Fitting a nanobody to a winged helix-turn-helix domain

This site poses a problem of mixed chemistry. Across helices, a loop and strands, a bacterial winged helix-turn-helix domain-containing protein presents nonpolar side chains close to amides, a lysine and a glutamate. A binder has to cover the oily patches without leaving polar groups short of partners. All structures and changes in binding described here come from computation, and none has been checked by measurement.

Target sequence: MTSQDDVSAIGTTAGVVWKELHQNGPMTVAALKKVQNLSESEVQRAIGWLAREEKIRFEKQGKGVLIALK

Starting nanobody (VHH): QVQLQESGGGLVQAGGSLRLSCAASGGTLSTYNMAWFRQAPGKAREFAAGISRSGGTTDYEDSVKGRFTISRDNAKNTMYLQMNSLKPEDTAVYYCAAVRLSSDDIQRDDDYWAYWGKGTQVTVSS

Modelled complex:
Amino acid sequence: MTSQDDVSAIGTTAGVVWKELHQNGPMTVAALKKVQNLSESEVQRAIGWLAREEKIRFEKQGKGVLIALK
Amino acid sequence: QVQLQESGGGLVQAGGSLRLSCAASGGTLSTYNMAWFRQAPGKAREFAAGISRSGGTTDYEDSVKGRFTISRDNAKNTMYLQMNSLKPEDTAVYYCAAVRLSSDDIQRDDDYWAYWGKGTQVTVSS
């Protein structure tokens, strides 16, 4: 397994997460993990990818945070 | 953004009944799974009852089964909790919660739920 395969996987997961947010609106990390059967690390890396691309915002709700598209 | 507001809380004697309502604004609840959570003094917030967006699936915490009934009226954009045979241990702040997903699966963990009401106090006196 090479570092390029890992980078490609992050981009793919970011696309999946983007589609979920587009379809469902704001979601928690727990919900993103569940609906796509993703690990914590996969979701967080995808969120980082989308954040770097300026496609998402973070919305606070009490103690938690929602991930939302801009 | 969906906003949720609870109502119907209050003081009731043990053995009595209350009906809680959760009205939504800023969005339509028909695509949302909904739940009631409660937080007793000095305790963590815990799941009490949940209902799928279709209404076809419900889930109840063991201590409220047979006494509480969750329901929804999508035409009125409202969810309800009928609480019968109330006990002092049911004293808590009751919160409604919602999440919009394609799945009818109801999760009991509170970090799963996207939108929350401010809560309504239920106090059951002996």

Residues are numbered sequentially along each chain, without an antibody numbering scheme. The nanobody starts out using mainly its CDR3 loop, which meets the target's helical A30, A31, K34 and V35, loop residue T28 and strand residue L66. Its framework Q1 also hydrogen bonds to target E59. Every substitution below lies in the binder's CDR3, and each variant is compared with the baseline, the best design up to that point.

1. Q: What does I106V+Y112F do to the starting design? A: The predicted effect is positive, and this variant becomes the baseline. Binder F112 keeps the tyrosine's backbone hydrogen bond to target T28 and its packing against A31 and K34, and adds A30. Binder S102 also settles against target Q23. Position 106 has no lasting contact with either side chain. A ring without a hydroxyl may suit this largely nonpolar helix face, though the two substitutions are not tested apart.

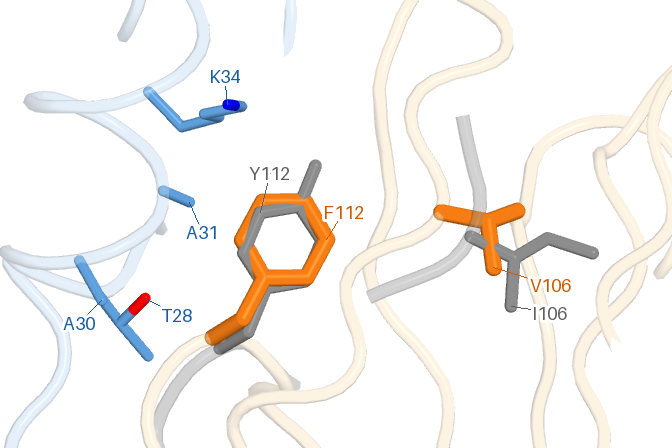
Y112F and I106V near target T28, A30, A31 and K34, with old side chains in gray, new ones in orange and target residues in blue. Dashes in these pictures mark polar contacts in a single prediction; the text goes by what most predictions agree on, which may be fewer bonds.

2. Q: How does L101H+W113Q compare? A: It ranks far lower. In the baseline, binder L101 rests against target V35, while W113 only grazes T28. The variant cannot be placed reliably, so its contacts are unknown. A polar histidine may be a poor partner for valine, and the tryptophan may help shape the loop despite touching so little of the target.

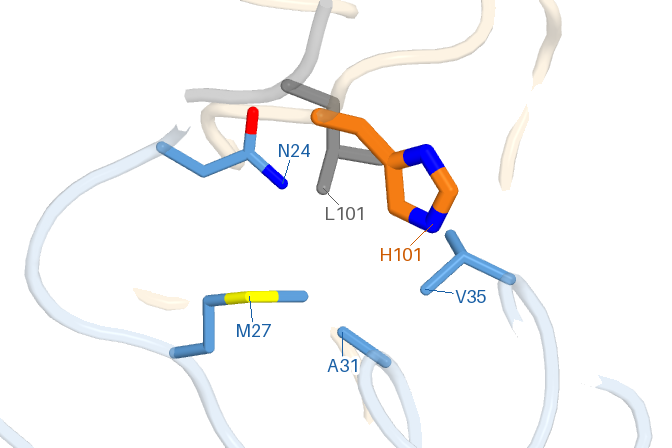
L101H, overlaid on the earlier design's pose, with target N24, M27, A31 and V35.

3. Q: What follows from Y115V alone? A: It is expected to reduce affinity. Binder Y115 lies against L66 on a target strand, and with valine the model finds no dependable binding arrangement. Valine is hydrophobic but short, which suggests that this position needs the reach or broad face of the ring.

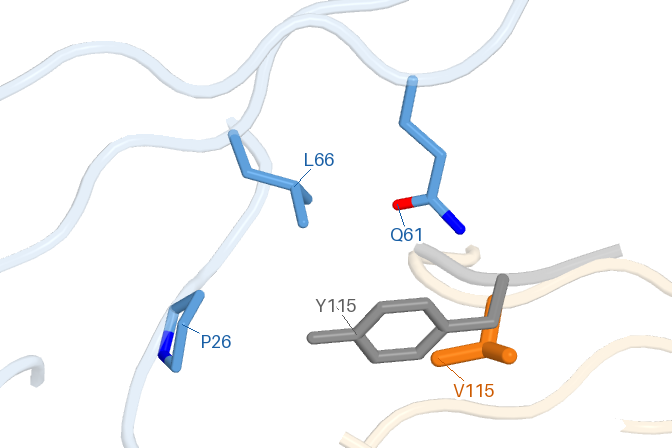
Y115V with target P26, Q61 and L66.

4. Q: How does S102K+D111E fare? A: Predicted binding is essentially unchanged, and the baseline stays. Binder K102 loses serine's side-chain hydrogen bond to target Q23 but keeps the packing there and the backbone bond to N24. E111 retains the backbone bond to target T28 while giving up contact with A30. Main-chain bonds can survive a change of side chain, which may explain the tolerance.

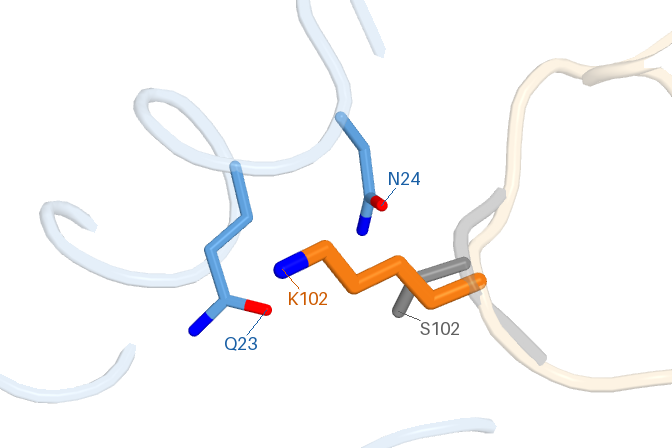
S102K with target Q23 and N24.

5. Q: What is the effect of L101H+F112M? A: The variant is predicted to bind much more weakly. It replaces both the leucine against target V35 and the ring against A30, A31 and K34, and no trustworthy pose emerges. Flexible methionine may cover the helix less well than a flat ring. However, L101H also appears in variant 2, so the histidine could account for much of the loss.

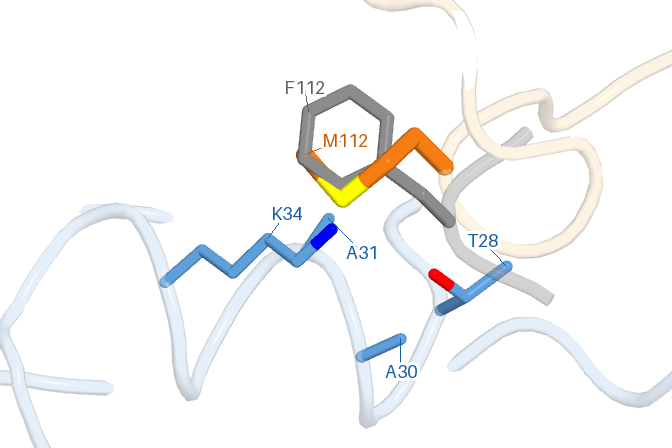
F112M with target T28, A30, A31 and K34.

6. Q: Where does R100Y+S102R+F112M rank? A: It ranks lower, and its placement is uncertain. In the baseline, binder R100 leans on target N24, S102 hydrogen bonds to Q23 and N24, and F112 covers the neighbouring helix. Position 102 accepts a long, basic side chain in variant 4, so suspicion falls somewhat more on the other two substitutions.

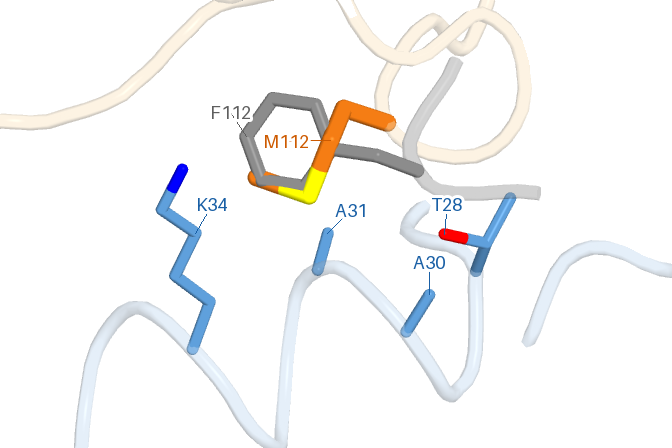
F112M beside target T28, A30, A31 and K34.

7. Q: What happens with Y115S? A: This is a poorer predicted binder. The tyrosine's packing against target L66 disappears, and serine merely brushes Q61. Serine keeps a hydroxyl and valine keeps nonpolar character, yet each falls short as a single substitution. The large ring is therefore probably what matters at binder position 115.

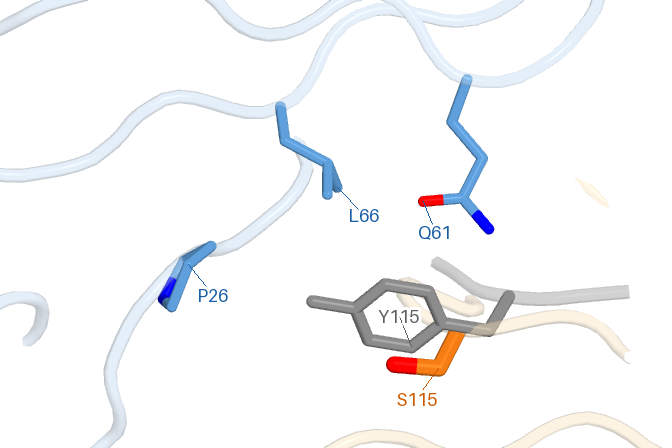
Y115S with target P26, Q61 and L66.

8. Q: What comes of D105Y+F112W? A: The predicted effect is strongly negative. Binder D105 has only a glancing contact with target V35, whereas F112 sits against A30, A31 and K34. With both enlarged, the complex has no well-defined pose. Crowding along the helix is a plausible cause, but it cannot be assigned to either ring.

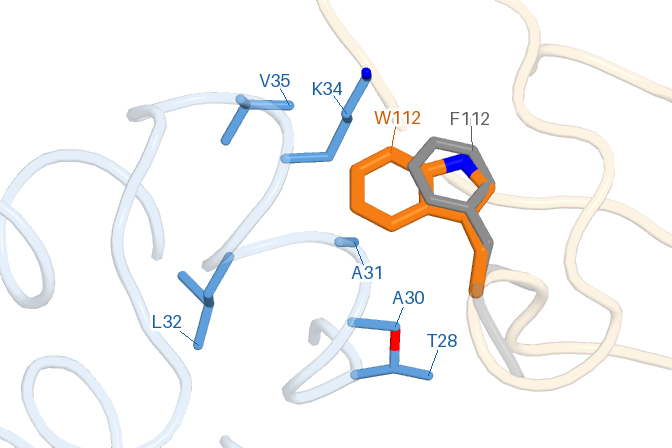
F112W, overlaid on the earlier design's pose, with target T28, A30, A31, L32, K34 and V35.

9. Q: How does Q107L+Y115R perform? A: It is expected to reduce affinity sharply. Binder Q107 lies along target K34 and Y115 against L66, and the variant's own contacts cannot be established. Leucine offers nothing to the lysine's charge, while arginine puts a charge where a ring meets a nonpolar side chain. Either mismatch could contribute.

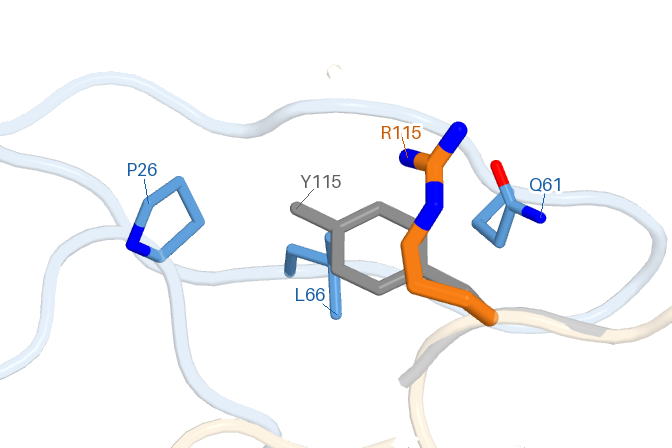
Y115R, overlaid on the earlier design's pose, with target P26, Q61 and L66.

10. Q: What does Q107D do on its own? A: It is predicted to bind much more tightly and becomes the new baseline. Aspartate keeps the glutamine's packing against target K34 and adds a salt bridge to it. Next door, binder V106 gains a backbone hydrogen bond to the same lysine. The gain belongs to this one substitution, and pairing opposite charges is its likeliest source.

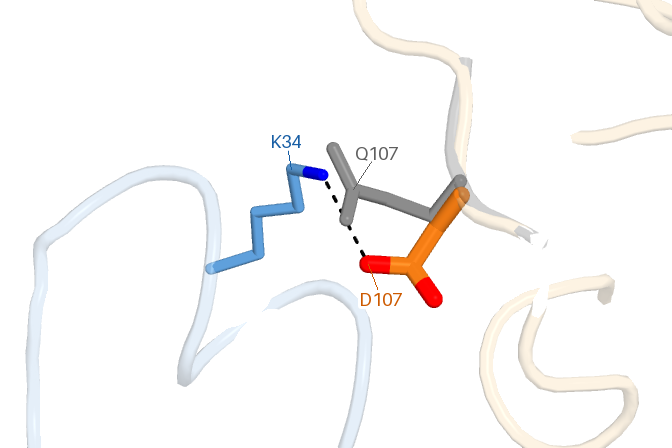
Q107D with target K34.

11. Q: How does D105F+D107E+F112Y compare with that baseline? A: It ranks far lower. Binder E107 still forms the salt bridge, and F105 now presses against target K34. Y112 keeps its helix packing but loses the backbone hydrogen bond to target T28. The bonds from binder Q1 to target Q61 and from V106 to K34 also go. The loop may have shifted, and retaining the charge pair is evidently not enough.

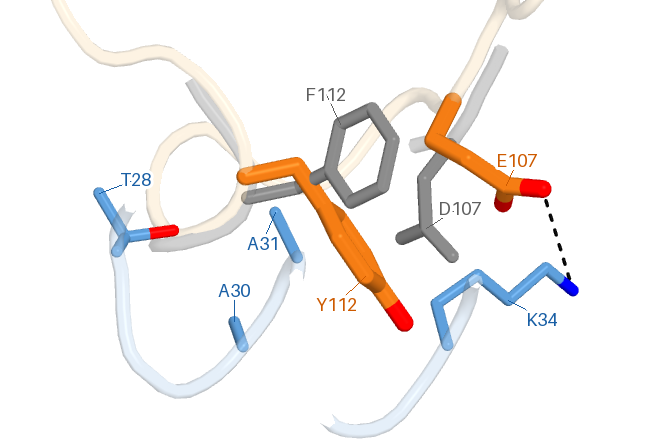
F112Y and D107E with target T28, A30, A31 and K34.

12. Q: What is predicted for L101A+D107F? A: This is a much poorer predicted binder, with no reliable pose. In the current baseline, binder L101 nestles among target N24, M27 and V35, a space that alanine is probably too small to fill. Phenylalanine at 107 also removes the charge that pairs with target K34. Both losses could matter.

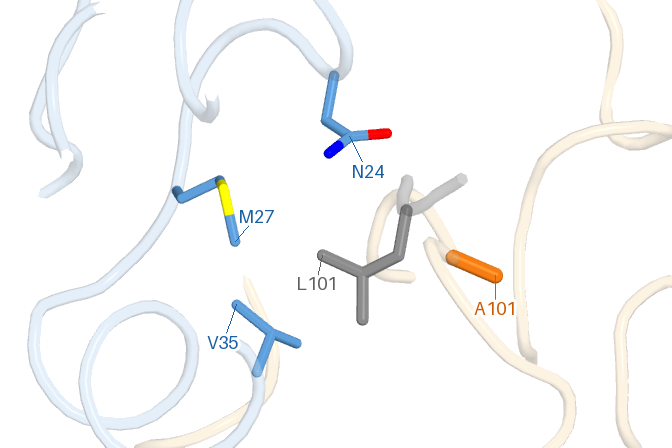
L101A with target N24, M27 and V35.

13. Q: What does R100A+D107S bring? A: A large drop in affinity is expected. Binder R100 packs against target N24 and hydrogen bonds to its backbone, whereas alanine hardly reaches it. S107 stays against target K34 without a salt bridge, and V106 loses its backbone bond there. New packing from binder D105 onto K34 and V35 apparently cannot make up for the missing polar interactions.

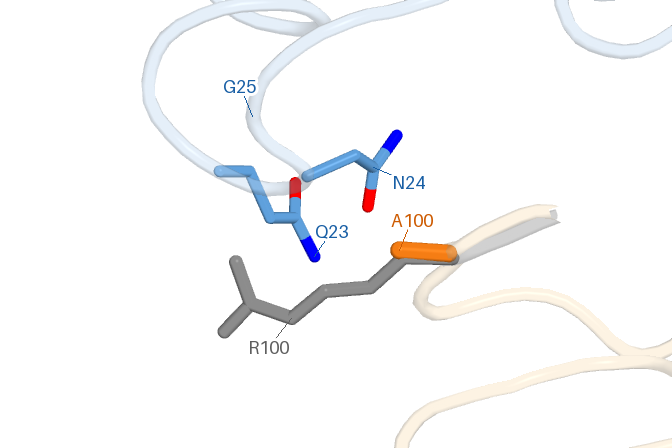
R100A with target Q23, N24 and G25.

14. Q: How does L101N+F112L turn out? A: It is predicted to bind far more weakly, and the model cannot settle on a placement. Asparagine brings a polar amide to the spot by target M27 and V35, while leucine replaces the ring over A30, A31 and K34. The result fits a preference for leucine at binder position 101 and phenylalanine at 112, without separating the two.

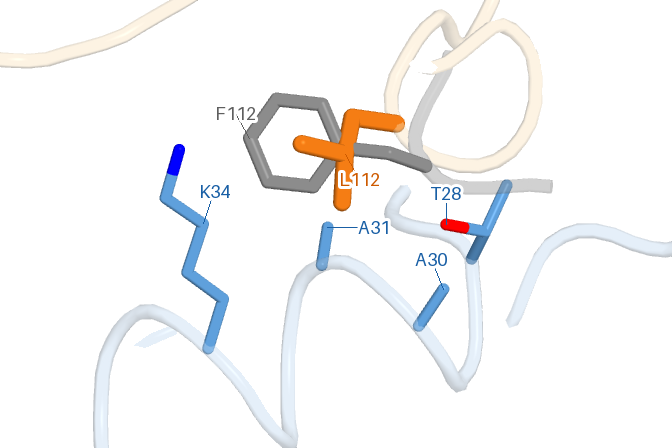
F112L with target T28, A30, A31 and K34.

15. Q: What is the outcome of D105V+D111N+Y115I? A: The predicted effect is markedly negative. Binder V105 gains packing on target K34 and N111 keeps the backbone bond to T28, but V106 loses its bond to K34. Where Y115 covers target Q61 and L66, isoleucine only skims Q61. Given variants 3 and 7, the missing ring is a likely contributor.

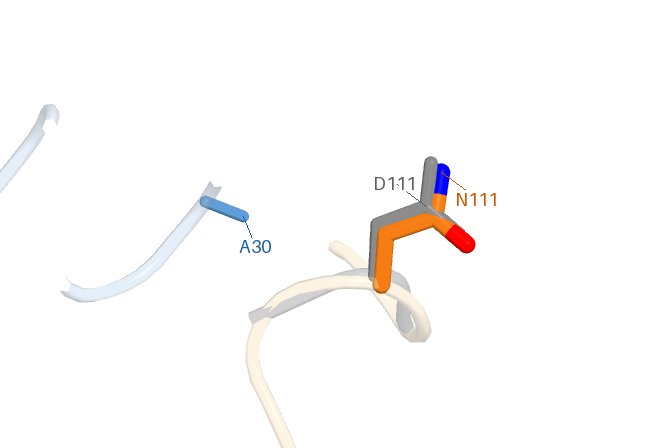
D111N with target A30.

16. Q: Where does R100Y+A114Y stand? A: It ranks far below the baseline and yields no credible pose. The first substitution removes the binder arginine that hydrogen bonds to the backbone of target N24. The second puts a bulky ring where a methyl group already touches target L66. A lost bond, crowding at the strand or both could be responsible.

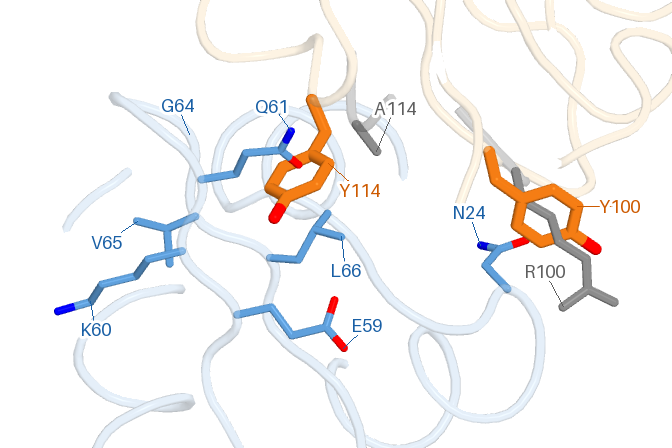
A114Y and R100Y with target N24, E59, Q61 and L66.

17. Q: What results from V99I+S103K+D105I? A: It is expected to enhance affinity and is carried forward as the baseline. Binder K103 hydrogen bonds to the backbone of target V35, a residue that serine scarcely reaches. I105 packs against K34 and V35, which aspartate only grazes, and I99 lightly touches T28 and A31. Binder D107 keeps its salt bridge but loses its packing on K34, and the Q1 bond to Q61 and V106 bond to K34 disappear. Fuller coverage of the helix end may outweigh these losses, though no one substitution can be credited.

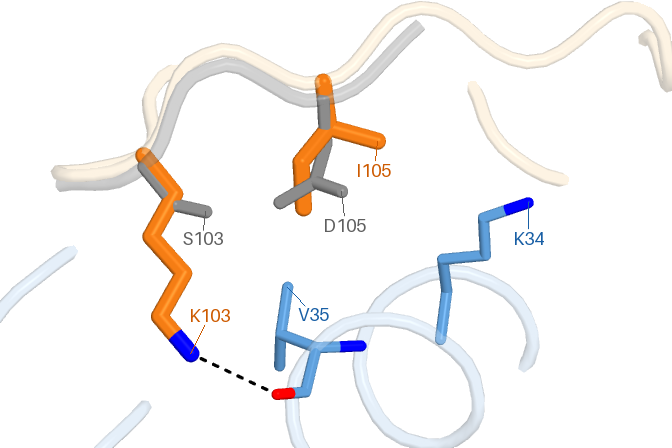
D105I and S103K with target K34 and V35.

18. Q: What does I99G+K103F+F112Y do? A: It is a far poorer predicted binder, and its pose is unresolved. Phenylalanine at binder position 103 cannot donate lysine's hydrogen bond to the backbone of target V35. Glycine removes the light contacts with T28 and A31 and may loosen the loop, while Y112 returns a hydroxyl to the ring that covers the helix. Their separate effects remain unknown.

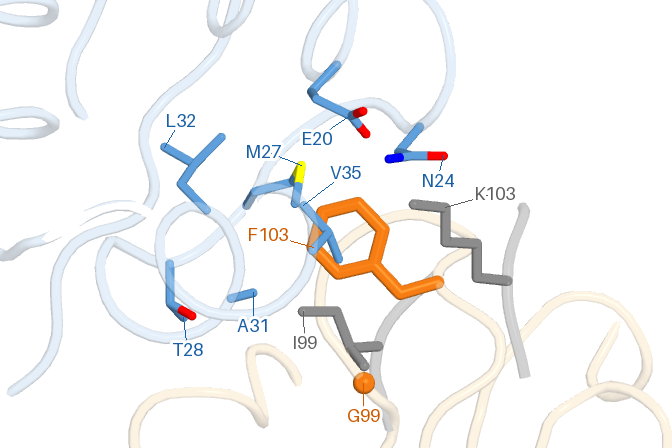
K103F and I99G, overlaid on the earlier design's pose, with target N24, M27, T28, A31 and V35.

The best design overall is variant 17, which carries V99I+S103K+D105I+I106V+Q107D+Y112F. It ranks far higher than the starting nanobody, and its interface is predicted with confidence.

Final sequence: QVQLQESGGGLVQAGGSLRLSCAASGGTLSTYNMAWFRQAPGKAREFAAGISRSGGTTDYEDSVKGRFTISRDNAKNTMYLQMNSLKPEDTAVYYCAAIRLSKDIVDRDDDFWAYWGKGTQVTVSS

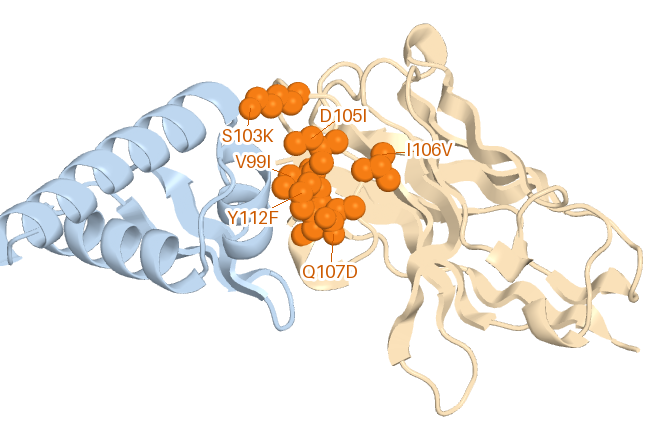
The whole final complex, with the target in pale blue, the binder in pale orange and side chains that differ from the start as orange spheres.

The predictions favor a binder that meets target K34 with aspartate at position 107 and target L66 with a tyrosine ring at 115. These are the clearest lessons, because single substitutions test them. Evidence from combined substitutions favors phenylalanine at 112 over target A30, A31 and K34, leucine at 101 among N24, M27 and V35, and a small alanine at 114 beside L66. At the helix end, the favored design covers K34 and V35 with isoleucine at 105, although other nonpolar residues there appear in lower-ranking combinations.

Hydrogen bonds surround this packing. Binder R100 reaches the backbone of target Q23 and N24, K103 reaches that of V35, and framework Q1 bonds to E59. Binder positions 102 and 111 make backbone bonds to target N24 and T28 and seem more tolerant of side-chain changes.

The predictions argue against giving up the negative charge at 107 or the ring at 115. More tentatively, they disfavor small or polar residues at 101, replacing the arginine at 100, exchanging phenylalanine at 112 for a flexible or larger side chain, and adding bulky rings at 103, 105 or 114.